Target sequence (a DUF2218 domain-containing protein from Mycolicibacterium, or possibly one domain of it): MATETISTARVVTKRAPRYGKQLVSHLSRRSVGHWDPDTSTGTLNMSGGAAHVTLTSTVEALLLEIRAADTDIANYEDVLGRHLVRFADRDELHVQWERSDGTTGTAQ

Starting minibinder sequence (66 residues): SEEQARFDAFEAIFRQYVRELGLAGNFEVEEVVMRLANRVFDDNPGKTPEELAELAYEALKAYAAQ

The predicted pose of the binder on its target:
């Protein structure tokens, strides 16, 4: 039985709604995603439900959360972080993931 | 916000150009499209959505010609 891990990142940016929407839009081509423009929040269901992602905009950050098996979590962190950093290359974003099991998450 | 609404209007027009070039739906190209949209929008704060979309269209054509 796979152990579920939660990984979160707080990405400092004043453009969270733009980047959150872009991330959901792009990854929804290979997953099931939804973006709510009224609240600037979104979700992704990746790999047939193996990973569940939430995206929440604040005025100063995009908040990301991944729920997935501990054996897979690093790959999902990498997918989300790499796409975000590549979309917003002018902003030189830094993504640091923090995991619920206390281990250090990946960074992009 | 007014900035987000302006970005969305620009992006809708730019996406039409992406479709006209036959590039819609290509996963690798979509990453480039989003990156160009961000760069063009942020580099050109005084432009209308239509002007921004034309600038992004030219940038995309230059990318595709490589």
């Amino acid at each position: 039985m796979a152990t579920e891990t939660i990984s979160t990142a707080r990405v400092v940016t004043k453009r969270a709604p733009r980047y959150g929407k872009q991330l959901v839009s792009h990854l929804s081509r290979r997953s099931v995603g939804h973006w709510d423009p009224d609240t600037s929040t979104g979700t992704l269901n990746m790999s047939g439900g193996a990973a569940h992602v939430t995206l929440t905009s604040t005025v100063e950050a995009l908040l990301l959360e991944i729920r997935a098996a501990d054996t897979d979590i690093a790959n999902y962190e990498d997918v989300l972080g790499r796409h975000l950093v590549r979309f917003a290359d002018r902003d030189e974003l830094h993504v640091q993931w923090e995991r619920s099991d206390g281990t250090t998450g990946t960074a992009q | 916000s007014e900035e987000q609404a302006r970005f969305d209007a620009f992006e809708a027009i730019f996406r039409q150009y992406v479709r006209e070039l036959g590039l819609a739906g290509n996963f690798e190209v979509e990453e480039v499209v989003m990156r160009l949209a961000n760069r063009v929008f942020d580099d050109n704060p005084g432009k209308t959505p239509e002007e921004l979309a034309e600038l992004a269209y030219e940038a995309l054509k230059a990318y595709a010609a490589q």

The site comprised two helical stretches of the target, R18 to R30 and H83 to F87, and adjoining loop residues including R15, A88 and D89. It was rich in arginine, but also offered the amide of Q22 and the rings of H26 and F87. The starting binder met it mainly with helix 2, while helix 1 reached target P17, R18 and K21.

All structures and outcomes described here were computed, and no affinity was measured. Each mutant was compared with its parent sequence, the best design up to that point, and all substitutions were in the binder.

## Mutant 1

Changing F to D at position 7, D to Q at 8, F to L at 27 and D to E at 42 greatly reduced predicted binding. D7 gained a salt bridge to target R18, but Q8 lost the one to K21, and E42 lost those to R15 and R18. The smaller L27 reached target H26 but not R29 or R30. These losses plausibly outweighed the gain, though no single substitution could be blamed.

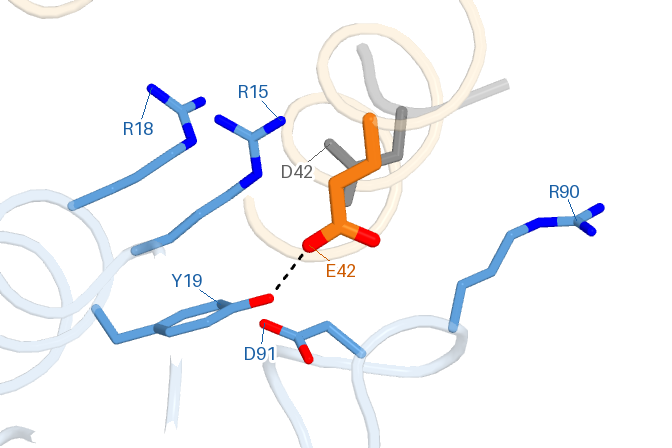
D to E at position 42, with the old side chain gray, the new one orange, and target R15, R18, Y19, R90 and D91 blue. Dashes in these pictures mark polar contacts in a single prediction; only those that persist from model to model count as bonds in the text.

## Mutant 2

With E to F at position 3, D to S at 8, E to Q at 30 and E to F at 31, the mutant substantially underperformed in silico. F31 lay against target H26, H83, R86 and F87, but the replaced acids had formed salt bridges with target R18, K21, R29 and R86. Extra aromatic contact apparently could not offset lost charge pairing on so basic a surface.

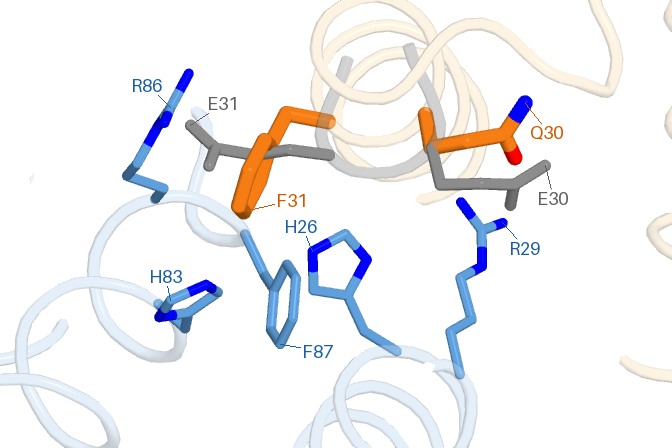
E to F at position 31 and E to Q at 30, with target H26, R29, H83, R86 and F87.

## Mutant 3

Together, F to L at position 7, R to Q at 15, R to E at 35 and D to T at 43 were predicted to weaken binding sharply. In the parent sequence, F7, R35 and D43 had contacted target R18, D89 and R90, respectively, while binder R15 had no consistent partner. The mutant could not be placed reliably, so its contacts offered no explanation.

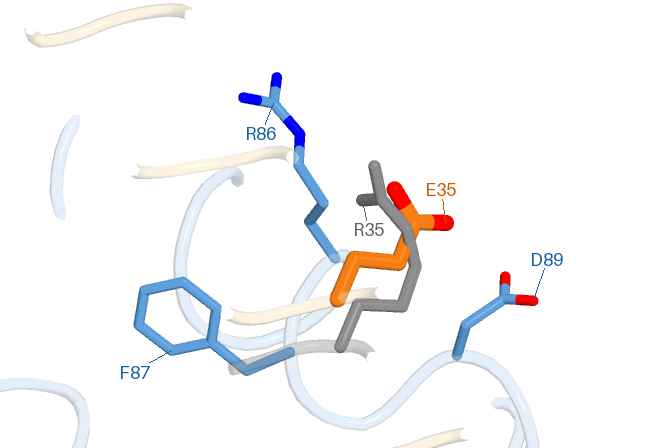
R to E at position 35, with target R86, F87 and D89.

## Mutant 4

A mutant carrying F to L at position 7, E to Q at 31, R to Y at 39 and D to A at 43 was expected to be a much weaker binder. No dependable binding geometry emerged. Removing the charges that had paired with target R86, D89 and R90 may have contributed, as may losing the ring against target R18.

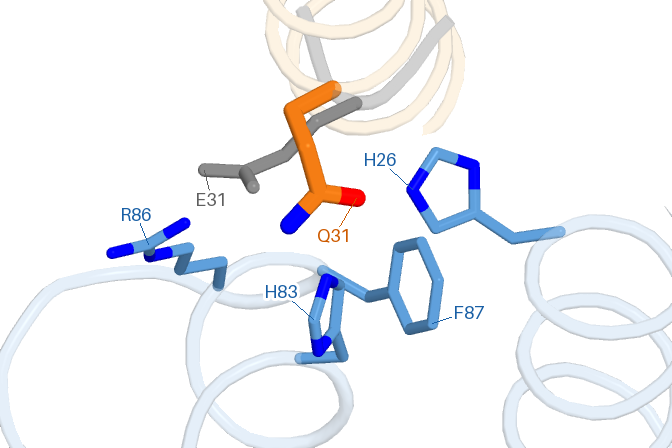
E to Q at position 31, with target H26, H83, R86 and F87.

## Mutant 5

On its own, R to E at position 35 markedly reduced predicted binding. R35 had rested against target D89, whereas E35 formed a salt bridge with target R86. Binder E31 gained contact with target H83 but lost F87, and binder F27 left target R29. The new charge pair may thus have come at the expense of surrounding packing.

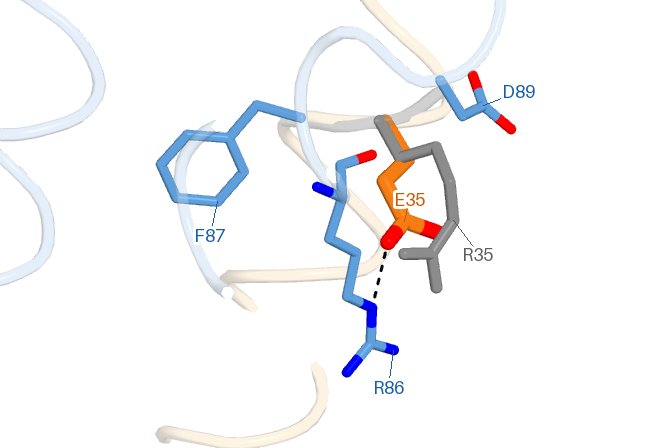
R to E at position 35, beside target R86, F87 and D89.

## Mutant 6

The combination of F to Y at position 7, Q to R at 16, M to K at 34 and A to E at 59 underperformed by a wide margin in silico. Y7 added a hydrogen bond to target Q22, while binder positions 16 and 59 made no lasting contact. K34 retained target Q22 and F87 but lost the methionine's packing with S25 and H26. Partly burying a positive charge there was a plausible cost, but was not tested alone.

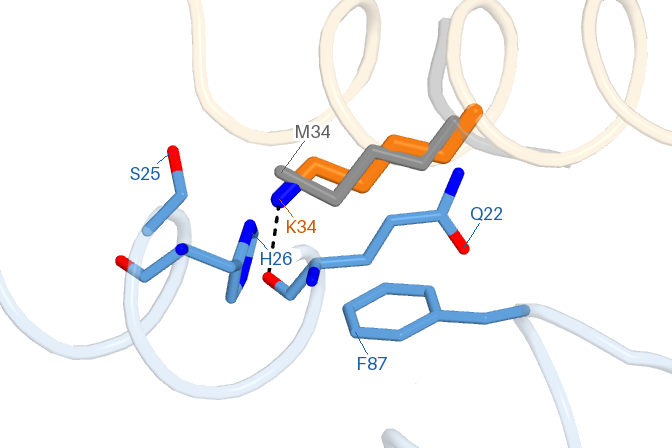
M to K at position 34, with target Q22, S25, H26 and F87.

## Mutant 7

The substitution R to Y at position 35 was predicted to weaken binding greatly. Tyrosine still touched target D89, but binder E31 lost its packing against target R86 and F87, and binder R39 lost its salt bridge to D89. As with glutamate, replacing this arginine seemed to unsettle its neighbours.

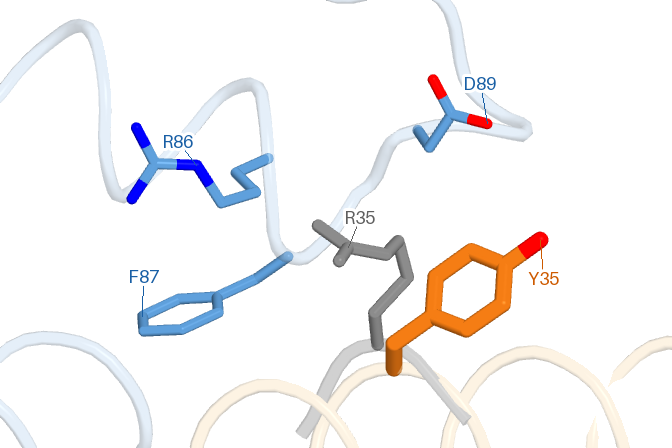
R to Y at position 35, with target R86, F87 and D89.

## Mutant 8

After N to Y at position 38, predicted binding was severely reduced. N38 had hydrogen-bonded to target Q22 and the backbone of F87, linking both helical stretches of the site. A bulky ring probably could not reproduce that link, although the modelled complex was too uncertain to show this.

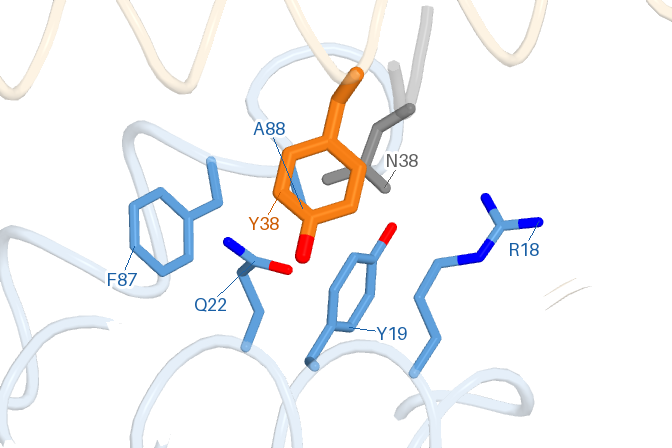
N to Y at position 38, with target R18, Y19, Q22, F87 and A88.

## Mutant 9

Changing N to M at position 38 was expected to give a far weaker binder. Again, no reliable placement was found. Methionine is flexible but, like tyrosine, lacks an amide, suggesting that this position depended on the short reach and paired hydrogen bonds of asparagine.

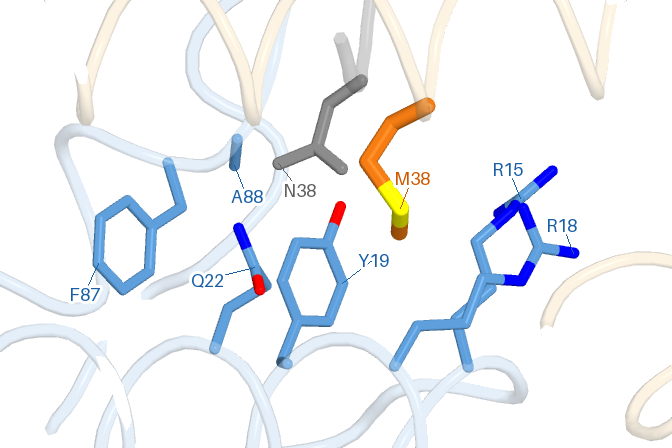
N to M at position 38, with target R15, R18, Y19, Q22, F87 and A88.

## Mutant 10

With Q to D at position 4, E to R at 30, D to S at 42 and D to N at 43, predicted binding was much reduced. R30 set a positive charge beside target R29, where there had been a salt bridge. S42 and N43 gave up the bridges to target R15, R18 and R90, and D4 no longer held target P17 or R18. Poorer charge complementarity was a likely shared cause.

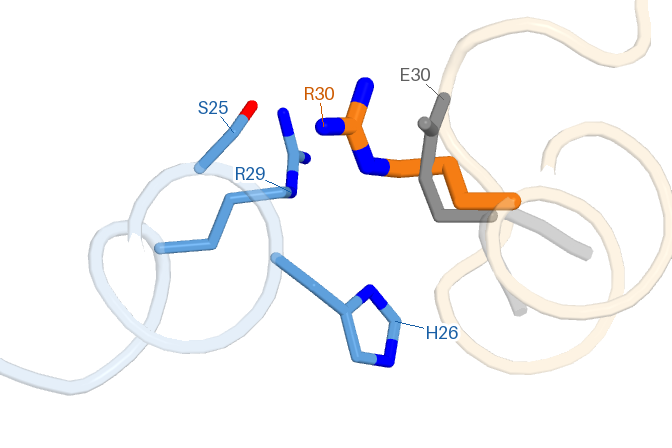
E to R at position 30, with target S25, H26 and R29.

## Mutant 11

The mutant with R to D at position 35 underperformed heavily in silico. Like glutamate, aspartate left target D89 to pair with R86, and binder E31 lost its packing against target F87. That loss accompanied the tyrosine substitution too, so R35 may have helped seat helix 2. The starting design remained the parent sequence.

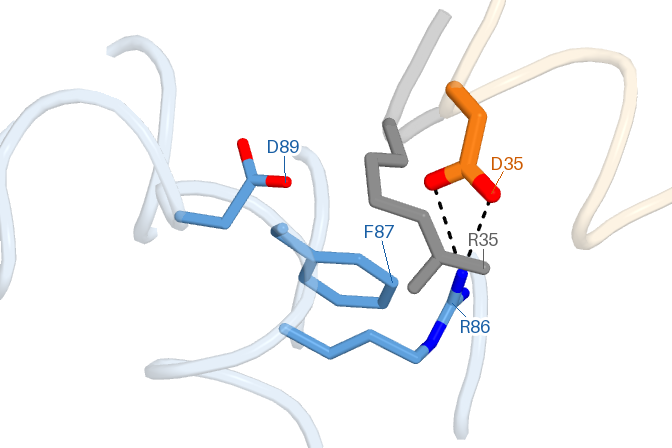
R to D at position 35, with target R86, F87 and D89.

## Mutant 12

The substitution M to Y at position 34 was predicted to strengthen binding. Y34 kept contact with target Q22, H26 and F87 but not S25, and binder Q4 lost target P17. No new contact explained the gain, though a rigid ring may have fitted the histidine and phenylalanine better than methionine did. Y34 was carried forward in the new parent sequence.

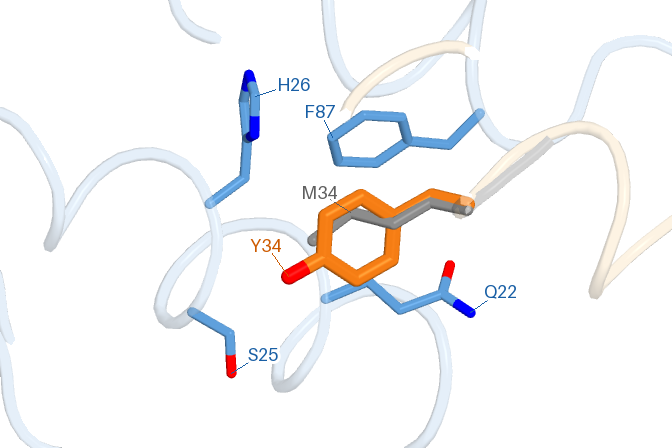
M to Y at position 34, with target Q22, S25, H26 and F87.

## Mutant 13

Combining Q to Y at position 4, E to Q at 30, E to L at 31 and F to E at 41 sharply reduced predicted binding. Y4 touched target P17 instead of R18, Q30 stayed against target R29, and L31 lost the salt bridge to target R86. E41 paired with target R15 and R18, but binder D42 lost its own bridge to R18, suggesting that the adjacent acids competed.

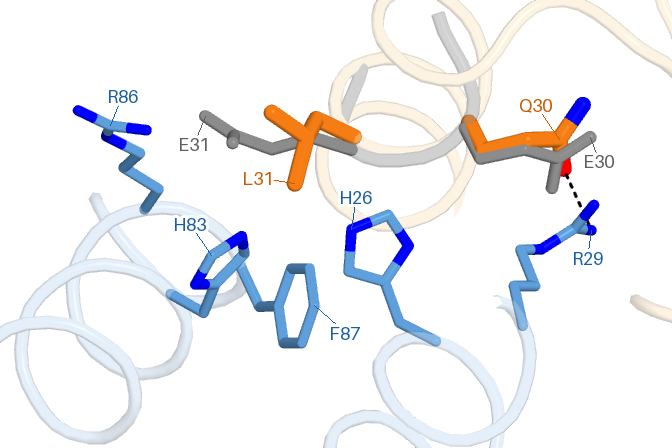
E to L at position 31 and E to Q at 30, with target H26, R29, H83, R86 and F87.

## Mutant 14

Changing G to D at position 25 left predicted binding essentially unchanged. This loop glycine had only grazed target R29, whereas aspartate formed a salt bridge and a backbone hydrogen bond with it. Competition from water or lost loop flexibility may have cancelled the benefit. The substitution was not adopted at this step.

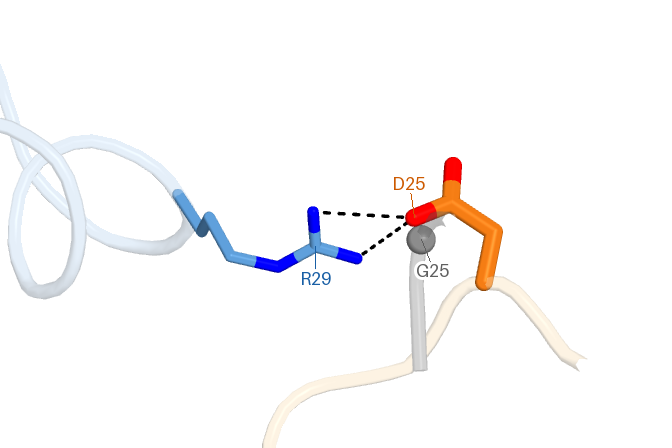
G to D at position 25, with target R29.

## Mutant 15

With E to F at position 30, the mutant roughly matched the parent sequence in silico. Both side chains lay against target R29, and the backbone of binder A24 gained a hydrogen bond to that arginine. An aromatic face can accommodate arginine, which may explain the tolerance. E30 was retained.

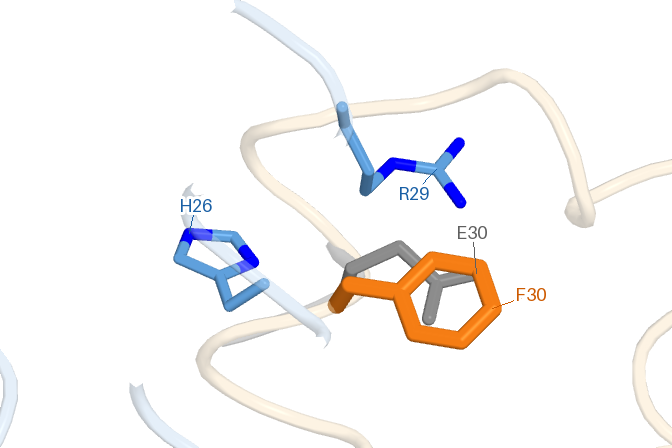
E to F at position 30, with target H26 and R29.

## Mutant 16

Introducing Q to W at position 4, D to E at 8, E to Y at 31 and F to R at 41 was expected to yield a much weaker binder. Its position on the target was uncertain. Y31 removed the charge that had paired with target R86, and R41 put a positive charge where phenylalanine had met target R18, either of which could have been costly.

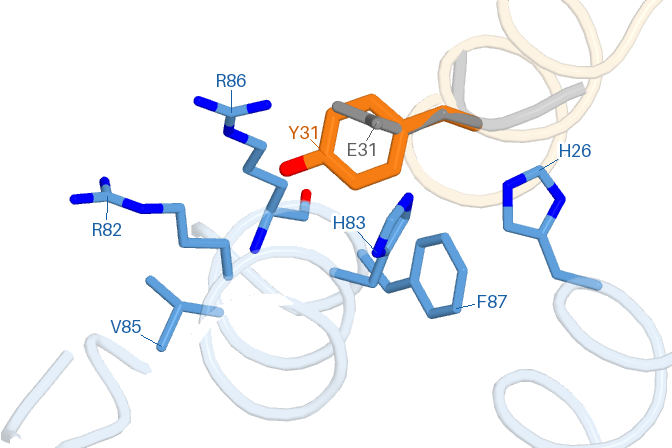
E to Y at position 31, with the mutant overlaid on the earlier design's pose beside target H26, R82, H83, V85, R86 and F87.

## Mutant 17

Jointly, G to F at position 25, E to K at 28, E to R at 31 and D to A at 42 were predicted to weaken binding substantially. The binder adopted a different pose, with R31 against target T54, T56 and L63, and A42 against target D38. F25 and K28 had no consistent partners. Losing acids and adding positive charges probably disfavored the original basic site.

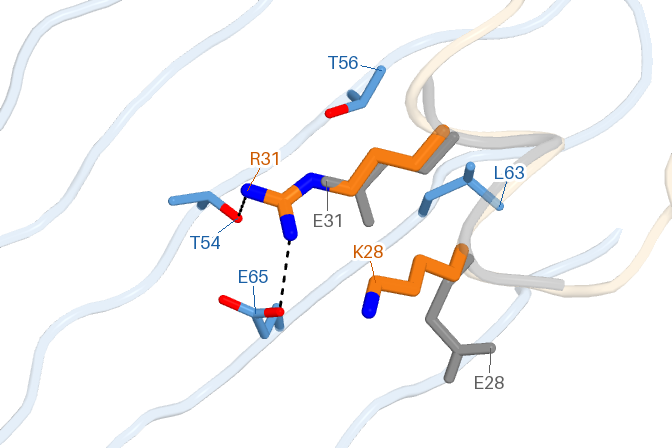
E to R at position 31 and E to K at 28, with the old binder overlaid on the new pose beside target T54, T56, L63 and E65.

## Mutant 18

The mutant with D to L at position 8, F to L at 27, R to Q at 35 and D to E at 42 greatly underperformed in silico. Q35 hydrogen-bonded to target D89 and the R86 backbone, and E42 kept the bridges to target R15 and R18. The likelier costs were L8, which lost the bridge to target K21, and L27, which only brushed target R29 where phenylalanine had covered H26, R29 and R30.

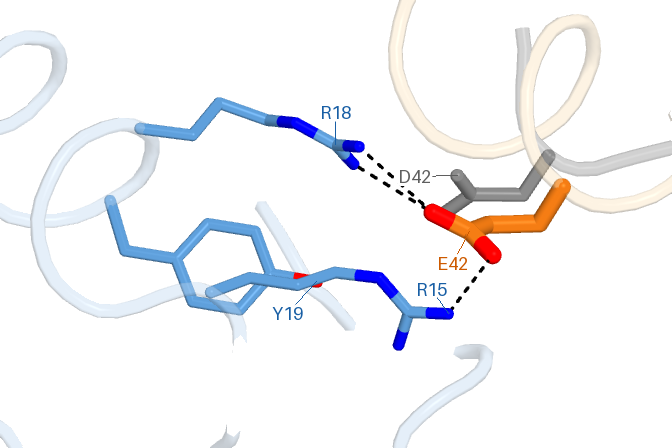
D to E at position 42, with target R15, R18 and Y19.

## Mutant 19

With F to Y at position 7, G to D at 25, D to E at 43 and A to L at 64, the mutant outperformed the parent sequence in silico. Y7 stayed against target R18 and added a hydrogen bond to Q22. D25 and the binder A24 backbone engaged target R29, and binder E30 gained contact with target H26.

Conversely, E43 lost the bridge to target R90 and sat near the like-charged D89, while binder E3 and Q4 released target R18. L64 made no lasting contact. The gain could not be assigned to one substitution, particularly as D25 alone had made little difference and Y7 had also appeared in mutant 6. All four were kept.

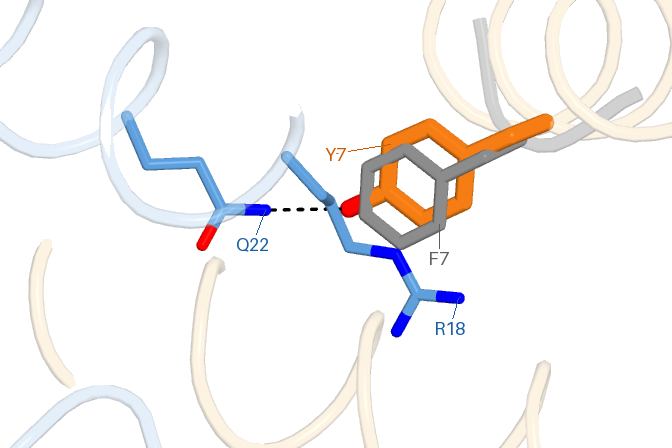
F to Y at position 7, with target R18 and Q22.

## Final design and target preferences

Mutant 19 was the best design overall and was expected to be a far stronger binder than the start, from which it differed by Y7, D25, Y34, E43 and L64.

Final sequence: SEEQARYDAFEAIFRQYVRELGLADNFEVEEVVYRLANRVFDENPGKTPEELAELAYEALKAYLAQ

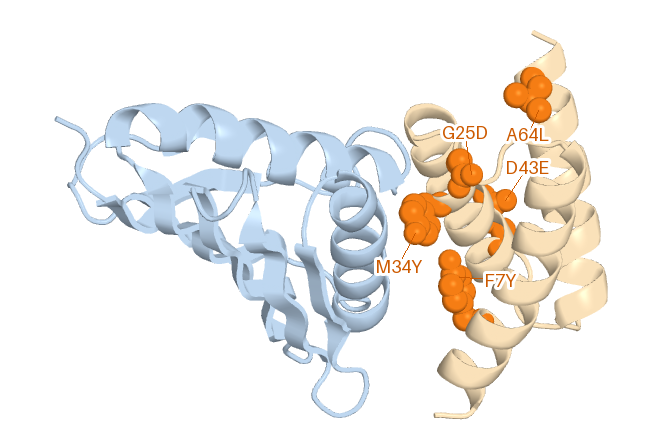
The whole final complex, with the target pale blue, the binder pale orange and side chains that differ from the start as orange spheres.

The predictions favored an interface built on binder helix 2, with the clearest evidence coming from single substitutions. Position 34 preferred tyrosine to methionine against target Q22, H26 and F87. Position 38 preferred asparagine, linking target Q22 to the F87 backbone, over larger residues without an amide. Position 35 preferred arginine to either acid or tyrosine, and in the final model it met target F87, A88 and the R86 backbone.

Less directly, the combined substitutions favored acids at binder positions 8, 31 and 42, facing target K21, R86 and the R15–R18 pair, respectively. They also supported aromatic rings at positions 7 and 41 against target R18, and at 27 against target H26, R29 and R30. Beside target R29, the binder accommodated aspartate at 25 and either glutamate or phenylalanine at 30.

The predictions argued against stripping away several acids, shrinking the aromatic residues, or placing positive charges at binder positions 30, 31, 34 or 41, although these changes were only tested in combinations. A new salt bridge was not sufficient to improve predicted binding, and the favored designs preserved the central packing and the hydrogen bonds of binder N38.